The target is a DUF2255 family protein from Bacteroidota. The site in question spans loops, strands and helices and is rich in aromatic side chains, with polar groups among them. The binder is a helical miniprotein of 75 residues.

Target sequence: MNPMKQQQFPADFIEYLRSYTLVGVKGGTARETFLNIWMVEVAGRVFARSWAKSNKSWFTAFLEEGAGQLQYGQRVLNVRGVQTHDAELNLLIDDAYKAKYTQEHNLPYVAGITQPEYHYYTMEFIFDGLPA

Starting binder: QSLSPYTKAGAIRLLEEVERLAKEWERRKGRSPSEDVQDIIQQSKQILAGDKPPSPALLRIVVEGLRSAREELRQ

Structure prediction before any mutation:
């Protein structure tokens, strides 16, 4: 019996998402430092959107490399990145941003990142194990 | 009269000031700035780093957020 691929993020990562606004992201295996970004959960699936629409963003690094890492506190996870194309899912992701980032100073940024133009720049992260 | 911060170049200058103040805050306080300040800095950096200039509305959001962060960091 092949082990089922591990699709569940560790429970402490999901709890971290519920407690903190920022998660470190790094696309590929490059030696770049982690970039702290907003990140949301929809029914156990993990997503983030990129403000930067350049070929030198964390988003484009995941498109090119397929894999990368997330950092939360002192812990690191290996992940794959898959661009989200599902329009209905993107509306649920909009709702997840609005539900998570409710502090007054964040509301204008939430209004921005939930505009339809950012649906194209949405990445799903799929857990791919702990680093060695 | 100083240059308007409501241009991309002005917003970048303000971001650089806020980043310097955040580092000084950390030295004075021995801890990171509030999560609110960190969010503002990170969102603003990402918005200003994009290939295209931000819309005037988004640029205003960035500038006003950075000004709010700056006031907090001066305390």
């Amino acid at each position: 019996m092949n082990p089922m691929k591990q699709q569940q993020f560790p429970a402490d990562f999901i709890e971290y998402l519920r407690s903190y606004t920022l998660v470190g992201v790094k696309g590929g295996t490059a030696r770049e430092t982690f970039l702290n970004i907003w990140m949301v959960e929809v029914a156990g699936r993990v997503f983030a959107r990129s403000w930067a629409k350049s070929n030198k963003s964390w988003f484009t690094a995941f498109l090119e490399e397929g894999a990368g890492q997330l950092q939360y506190g002192q812990r690191v996870l290996n992940v794959r990145g898959v661009q989200t194309h599902d329009a209905e899912l993107n509306l649920l992701i909009d709702d997840a941003y609005k539900a998570k980032y409710t502090q007054e100073h964040n509301l204008p940024y939430v209004a921005g990142i939930t505009q339809p133009e950012y649906h194209y720049y949405t990445m799903e992260f799929i857990f791919d194990g702990l680093p060695a | 009269q100083s240059l308007s911060p409501y241009t991309k170049a002005g917003a970048i200058r303000l971001l650089e000031e806020v980043e310097r103040l955040a580092k000084e805050w950390e030295r004075r306080k021995g801890r990171s700035p509030s999560e609110d300040v960190q969010d503002i800095i990170q969102q603003s950096k990402q918005i200003l780093a994009g290939d295209k200039p931000p819309s005037p509305a988004l640029l205003r959001i960035v500038v006003e957020g950075l000004r709010s962060a700056r006031e907090e960091l001066r305390q």

The binder's second helix lies across the target's Thr21, Trp38, Trp51, His105 and Tyr109, while its third helix reaches Trp51, Pro108 and Tyr109. Each step alters the current lead, the best binder so far. Nothing here is measured in a lab: every structure and outcome is a computed prediction.

## Step 1: Gln46 to Thr

Changing Gln46 to Thr weakens predicted binding. From the second helix, the glutamine hydrogen-bonds to the backbone of target Asn36 and rests against Ile37 and Trp51. Threonine is probably too short to do this, though its complex cannot be modelled reliably.

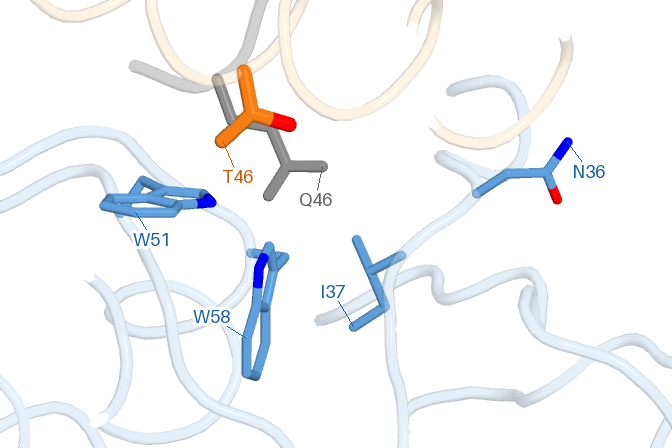
Gln46 to Thr beside target Asn36, Ile37 and Trp51, with the old side chain gray, the new one orange and target residues blue. These views use one predicted model apiece and draw its polar contacts as dashes; a bond that most other predictions lack is treated as absent in the text.

## Step 2: Asp36 to Asn

With Asp36 to Asn, the design ranks about level. Both side chains touch and hydrogen-bond to target His105, and asparagine also meets Gln103. The negative charge appears dispensable, but removing it is no help by itself.

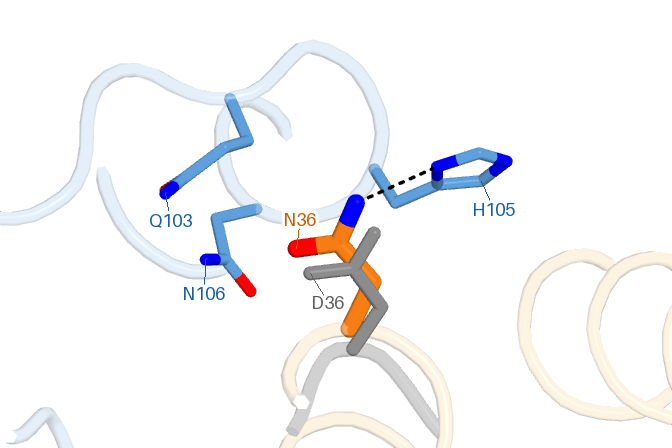
Asp36 to Asn near target Gln103, His105 and Asn106.

## Step 3: Ile40 to Thr

Ile40 to Thr has a neutral predicted effect. Isoleucine leans on target His105, whereas the smaller threonine only grazes His105 and Tyr109, so this packing seems to contribute little.

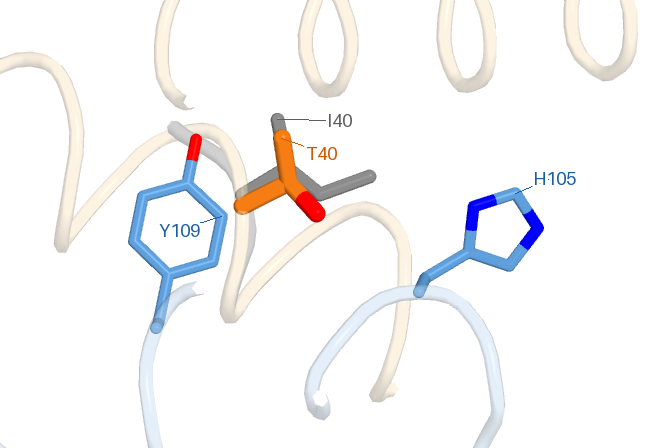
Ile40 to Thr with target His105 and Tyr109.

## Step 4: Ser44 to Arg

Ser44 to Arg is computed to be highly unfavorable. Serine hydrogen-bonds to target Tyr109, and the arginine variant yields no trustworthy arrangement. A long, charged side chain may not fit so close to that ring.

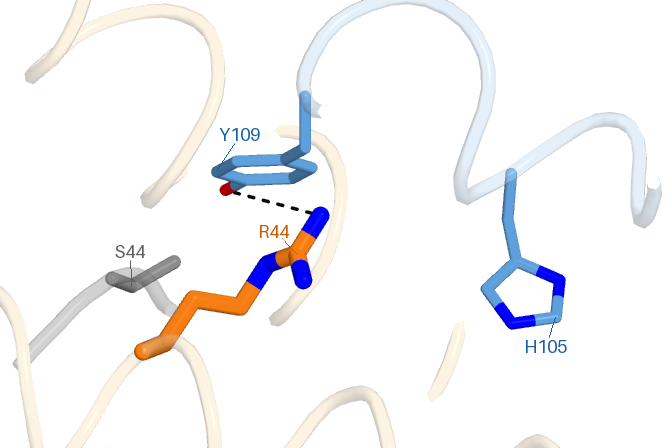
Ser44 to Arg with target His105 and Tyr109.

## Step 5: Asp39 to Tyr

Predicted binding is essentially unchanged by Asp39 to Tyr. Aspartate hydrogen-bonds to target Thr21 and Asn106. Tyrosine instead bonds to Trp51 and lies against Leu22, Trp38 and Tyr109, while neighboring binder residues shift their contacts. The gains and losses seem to cancel.

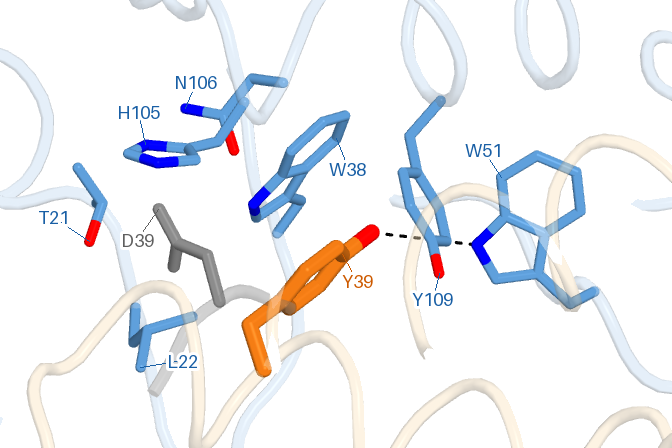
Asp39 to Tyr among target Thr21, Leu22, Trp38, Trp51, Asn106 and Tyr109.

## Step 6: Gln46 to Tyr

Gln46 to Tyr ranks far lower, and no dependable complex emerges. With both a shorter and a bulkier replacement faring poorly, glutamine's slim reach to the backbone of target Asn36 looks important.

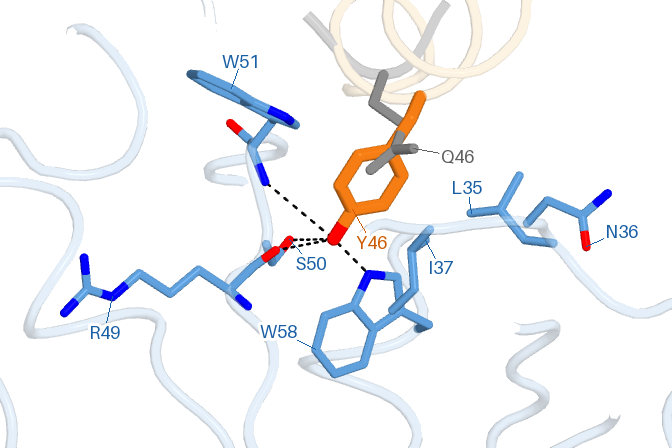
Gln46 to Tyr near target Asn36, Ile37, Trp51 and Trp58.

## Step 7: Ile61 to Leu

Ile61 to Leu, in the third helix, leaves the ranking about where it was. Either residue covers target Pro108 and Tyr109, and the leucine variant adds a backbone hydrogen bond to Tyr109. This patch apparently accepts different aliphatic shapes.

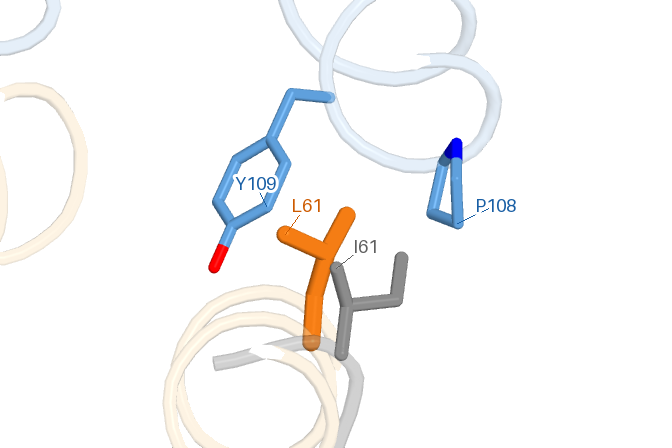
Ile61 to Leu against target Pro108 and Tyr109.

## Step 8: Asp36 to Lys

Asp36 to Lys makes predicted binding much stronger, and this design becomes the current lead. Lysine stays against target His105 without the old hydrogen bond, and binder Asp39 now bonds to that histidine. Binder Glu35 and Gln42 lose packing on target Thr21 and Asn36, respectively. Since asparagine made no difference, lysine's positive charge or length may be responsible, but the contacts do not explain so large a gain.

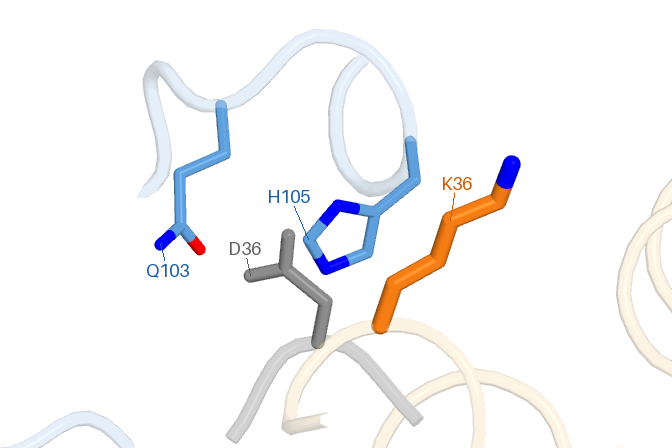
Asp36 to Lys beside target Gln103 and His105.

## Step 9: Ile47 to Leu

The predicted effect of Ile47 to Leu is strongly negative. Both residues sit against target Trp51 and Tyr109 from the second helix, so the contacts offer no explanation. Isoleucine's branching close to the backbone may suit these rings better.

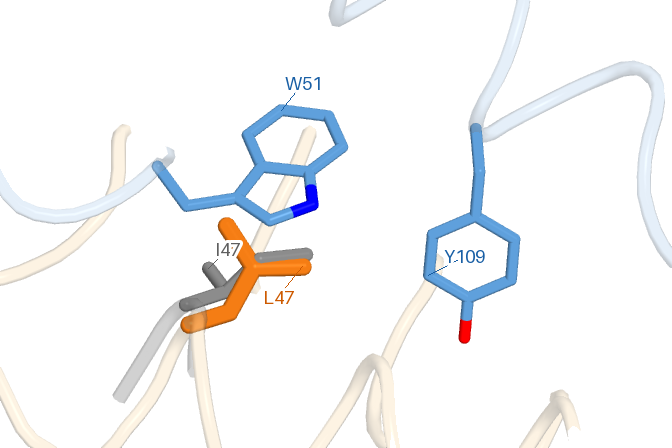
Ile47 to Leu with target Trp51 and Tyr109.

## Step 10: Val62 to Leu

Val62 to Leu ranks lower. Either side chain only brushes target Tyr109 from the third helix. The extra bulk finds no new partner, and the reason for the drop is unclear.

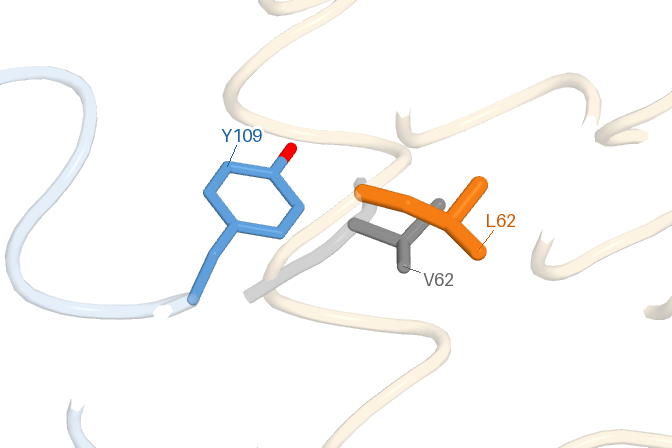
Val62 to Leu near target Tyr109.

## Step 11: Ile47 to Phe

With Ile47 to Phe, predicted binding is much weaker. Phenylalanine keeps target Trp51 but loses Tyr109, while binder Leu58 picks up target Tyr118. Taken with the leucine result, this suggests that position 47 needs a particular shape as well as hydrophobicity.

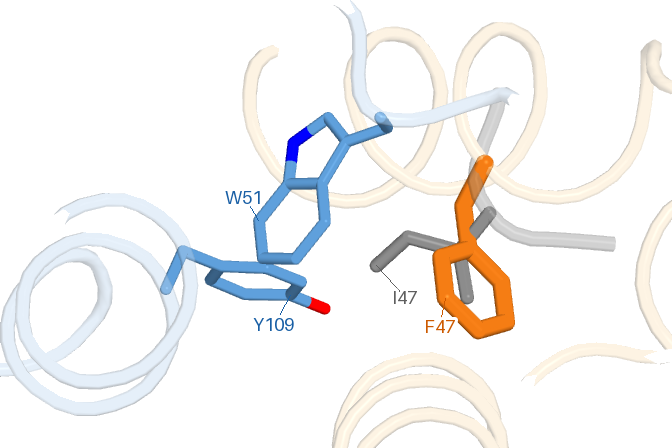
Ile47 to Phe with target Trp51 and Tyr109.

## Step 12: Asp51 to Leu and Ile61 to Leu

Together, Asp51 to Leu and Ile61 to Leu are computed to be very unfavorable. The binder's loop aspartate rests on target Ser54, whereas its replacement scarcely reaches Asn55. Leu61 retains target Pro108 and Tyr109. Because Ile61 to Leu was neutral on the earlier lead, suspicion falls on position 51, where leucine may be poorly matched to a polar target loop.

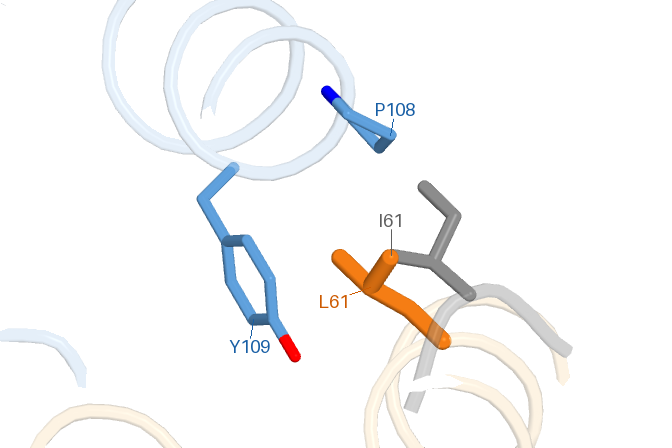
Ile61 to Leu with target Pro108 and Tyr109.

## Step 13: Gln43 to Asn and Ile61 to Val

Pairing Gln43 to Asn with Ile61 to Val has a positive predicted effect, and both are carried forward. Asparagine preserves the hydrogen bond to target Trp51 and the packing on Trp38 and Tyr109, and now also packs against Trp51. Valine still covers Pro108 and Tyr109. Binder Glu35 and Gln42 regain the packing lost in step 8, though Asp39 releases target His105. Shorter side chains may let the helices settle better, but neither substitution can be credited alone.

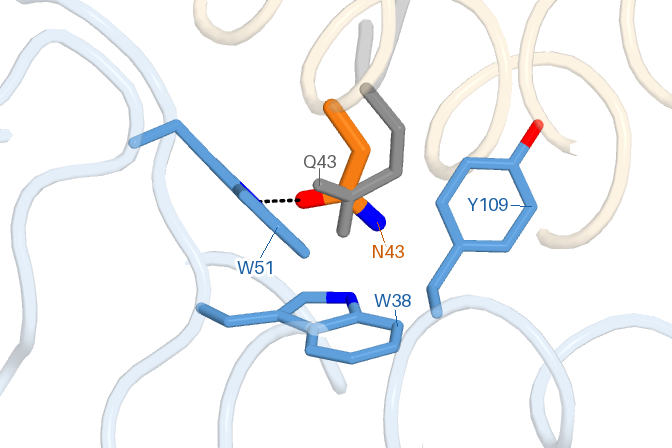
Gln43 to Asn among target Trp38, Trp51 and Tyr109.

## Step 14: Asp39 to Asn

Asp39 to Asn ranks higher and joins the current lead. Asparagine keeps the hydrogen bond to target Thr21, adds another to Trp38, and moves its packing from Thr21 to Leu22. Tyrosine also removed the charge, without benefit, so the gain plausibly comes from a compact amide that can both donate and accept hydrogen bonds.

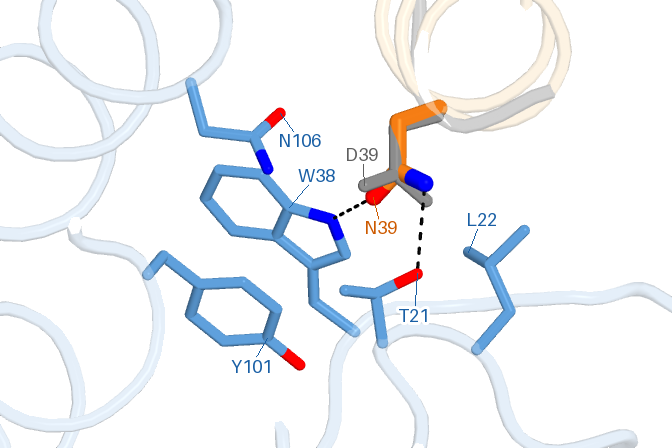
Asp39 to Asn near target Thr21, Leu22 and Trp38.

## Step 15: Gln42 to Phe and Val62 to Phe

Combining Gln42 to Phe and Val62 to Phe gives weaker predicted binding. Phe42 lies against target Leu22 and Asn36, as glutamine did, and Phe62 now presses on Trp51 and Tyr109. However, binder Gln46 trades its hydrogen bond to the target's Asn36 backbone for one to Trp58, and binder Asn39 leaves target Leu22. The added bulk may displace useful contacts, though either substitution could be at fault.

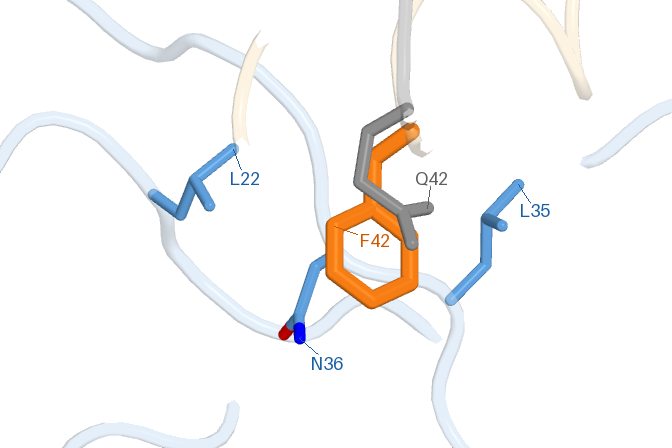
Gln42 to Phe beside target Leu22, Leu35 and Asn36.

## Step 16: Gly50 to Pro

Gly50 to Pro, in the binder's loop, is computed to make little difference. Proline packs against target Ala52 and Asn55, which glycine only skims, but binder Ala49 and Asp51 lose their hold on Asn55. The exchange seems even, and glycine stays.

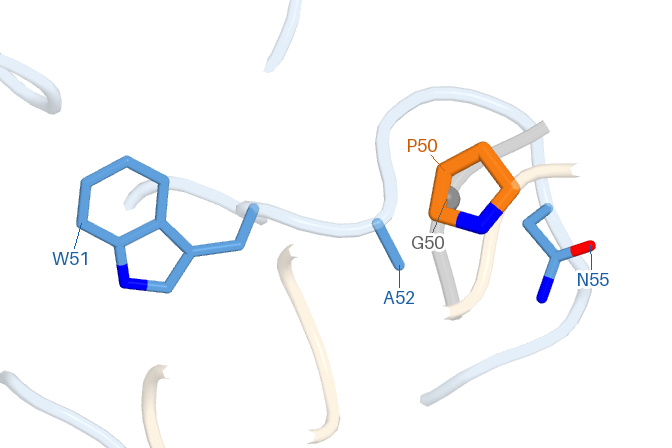
Gly50 to Pro near target Trp51, Ala52 and Asn55.

## What the predictions favor

The best design is the lead from step 14, carrying Asp36 to Lys, Asp39 to Asn, Gln43 to Asn and Ile61 to Val. It ranks far above the start, and its interface is predicted with confidence.

Final binder: QSLSPYTKAGAIRLLEEVERLAKEWERRKGRSPSEKVQNIIQNSKQILAGDKPPSPALLRVVVEGLRSAREELRQ

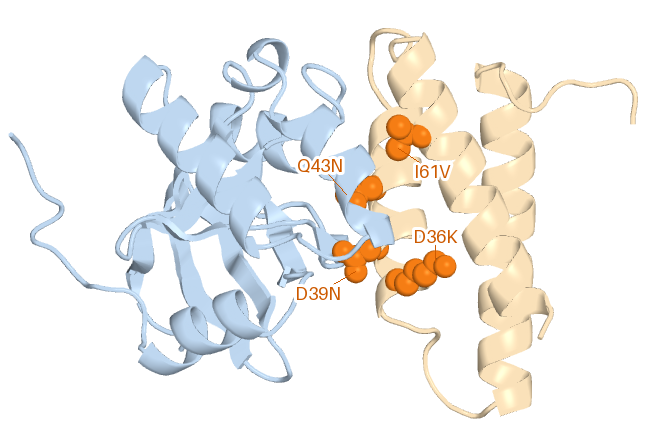
The whole final complex, with the target pale blue, the binder pale orange and side chains that differ from the start as orange spheres.

The predictions favor a second helix that sets compact polar side chains among the target's aromatic rings: Asn39 bonding to target Thr21 and Trp38, Asn43 to target Trp51, and a small Ser44 near target Tyr109. Binder position 46 calls for glutamine to reach the target's Asn36 backbone, position 47 for isoleucine against target Trp51 and Tyr109, and position 36 for lysine beside target His105. Position 61 accepts various aliphatic side chains over target Pro108 and Tyr109, and positions 40 and 50 tolerate the changes tried.

The changes to avoid, by these predictions, are replacing Gln46 or Ile47, placing arginine at 44, enlarging Val62 and, less certainly, making position 51 hydrophobic. Although the site is aromatic, none of the designs with an added aromatic ring ranks higher, so close fit appears to matter more than bulk.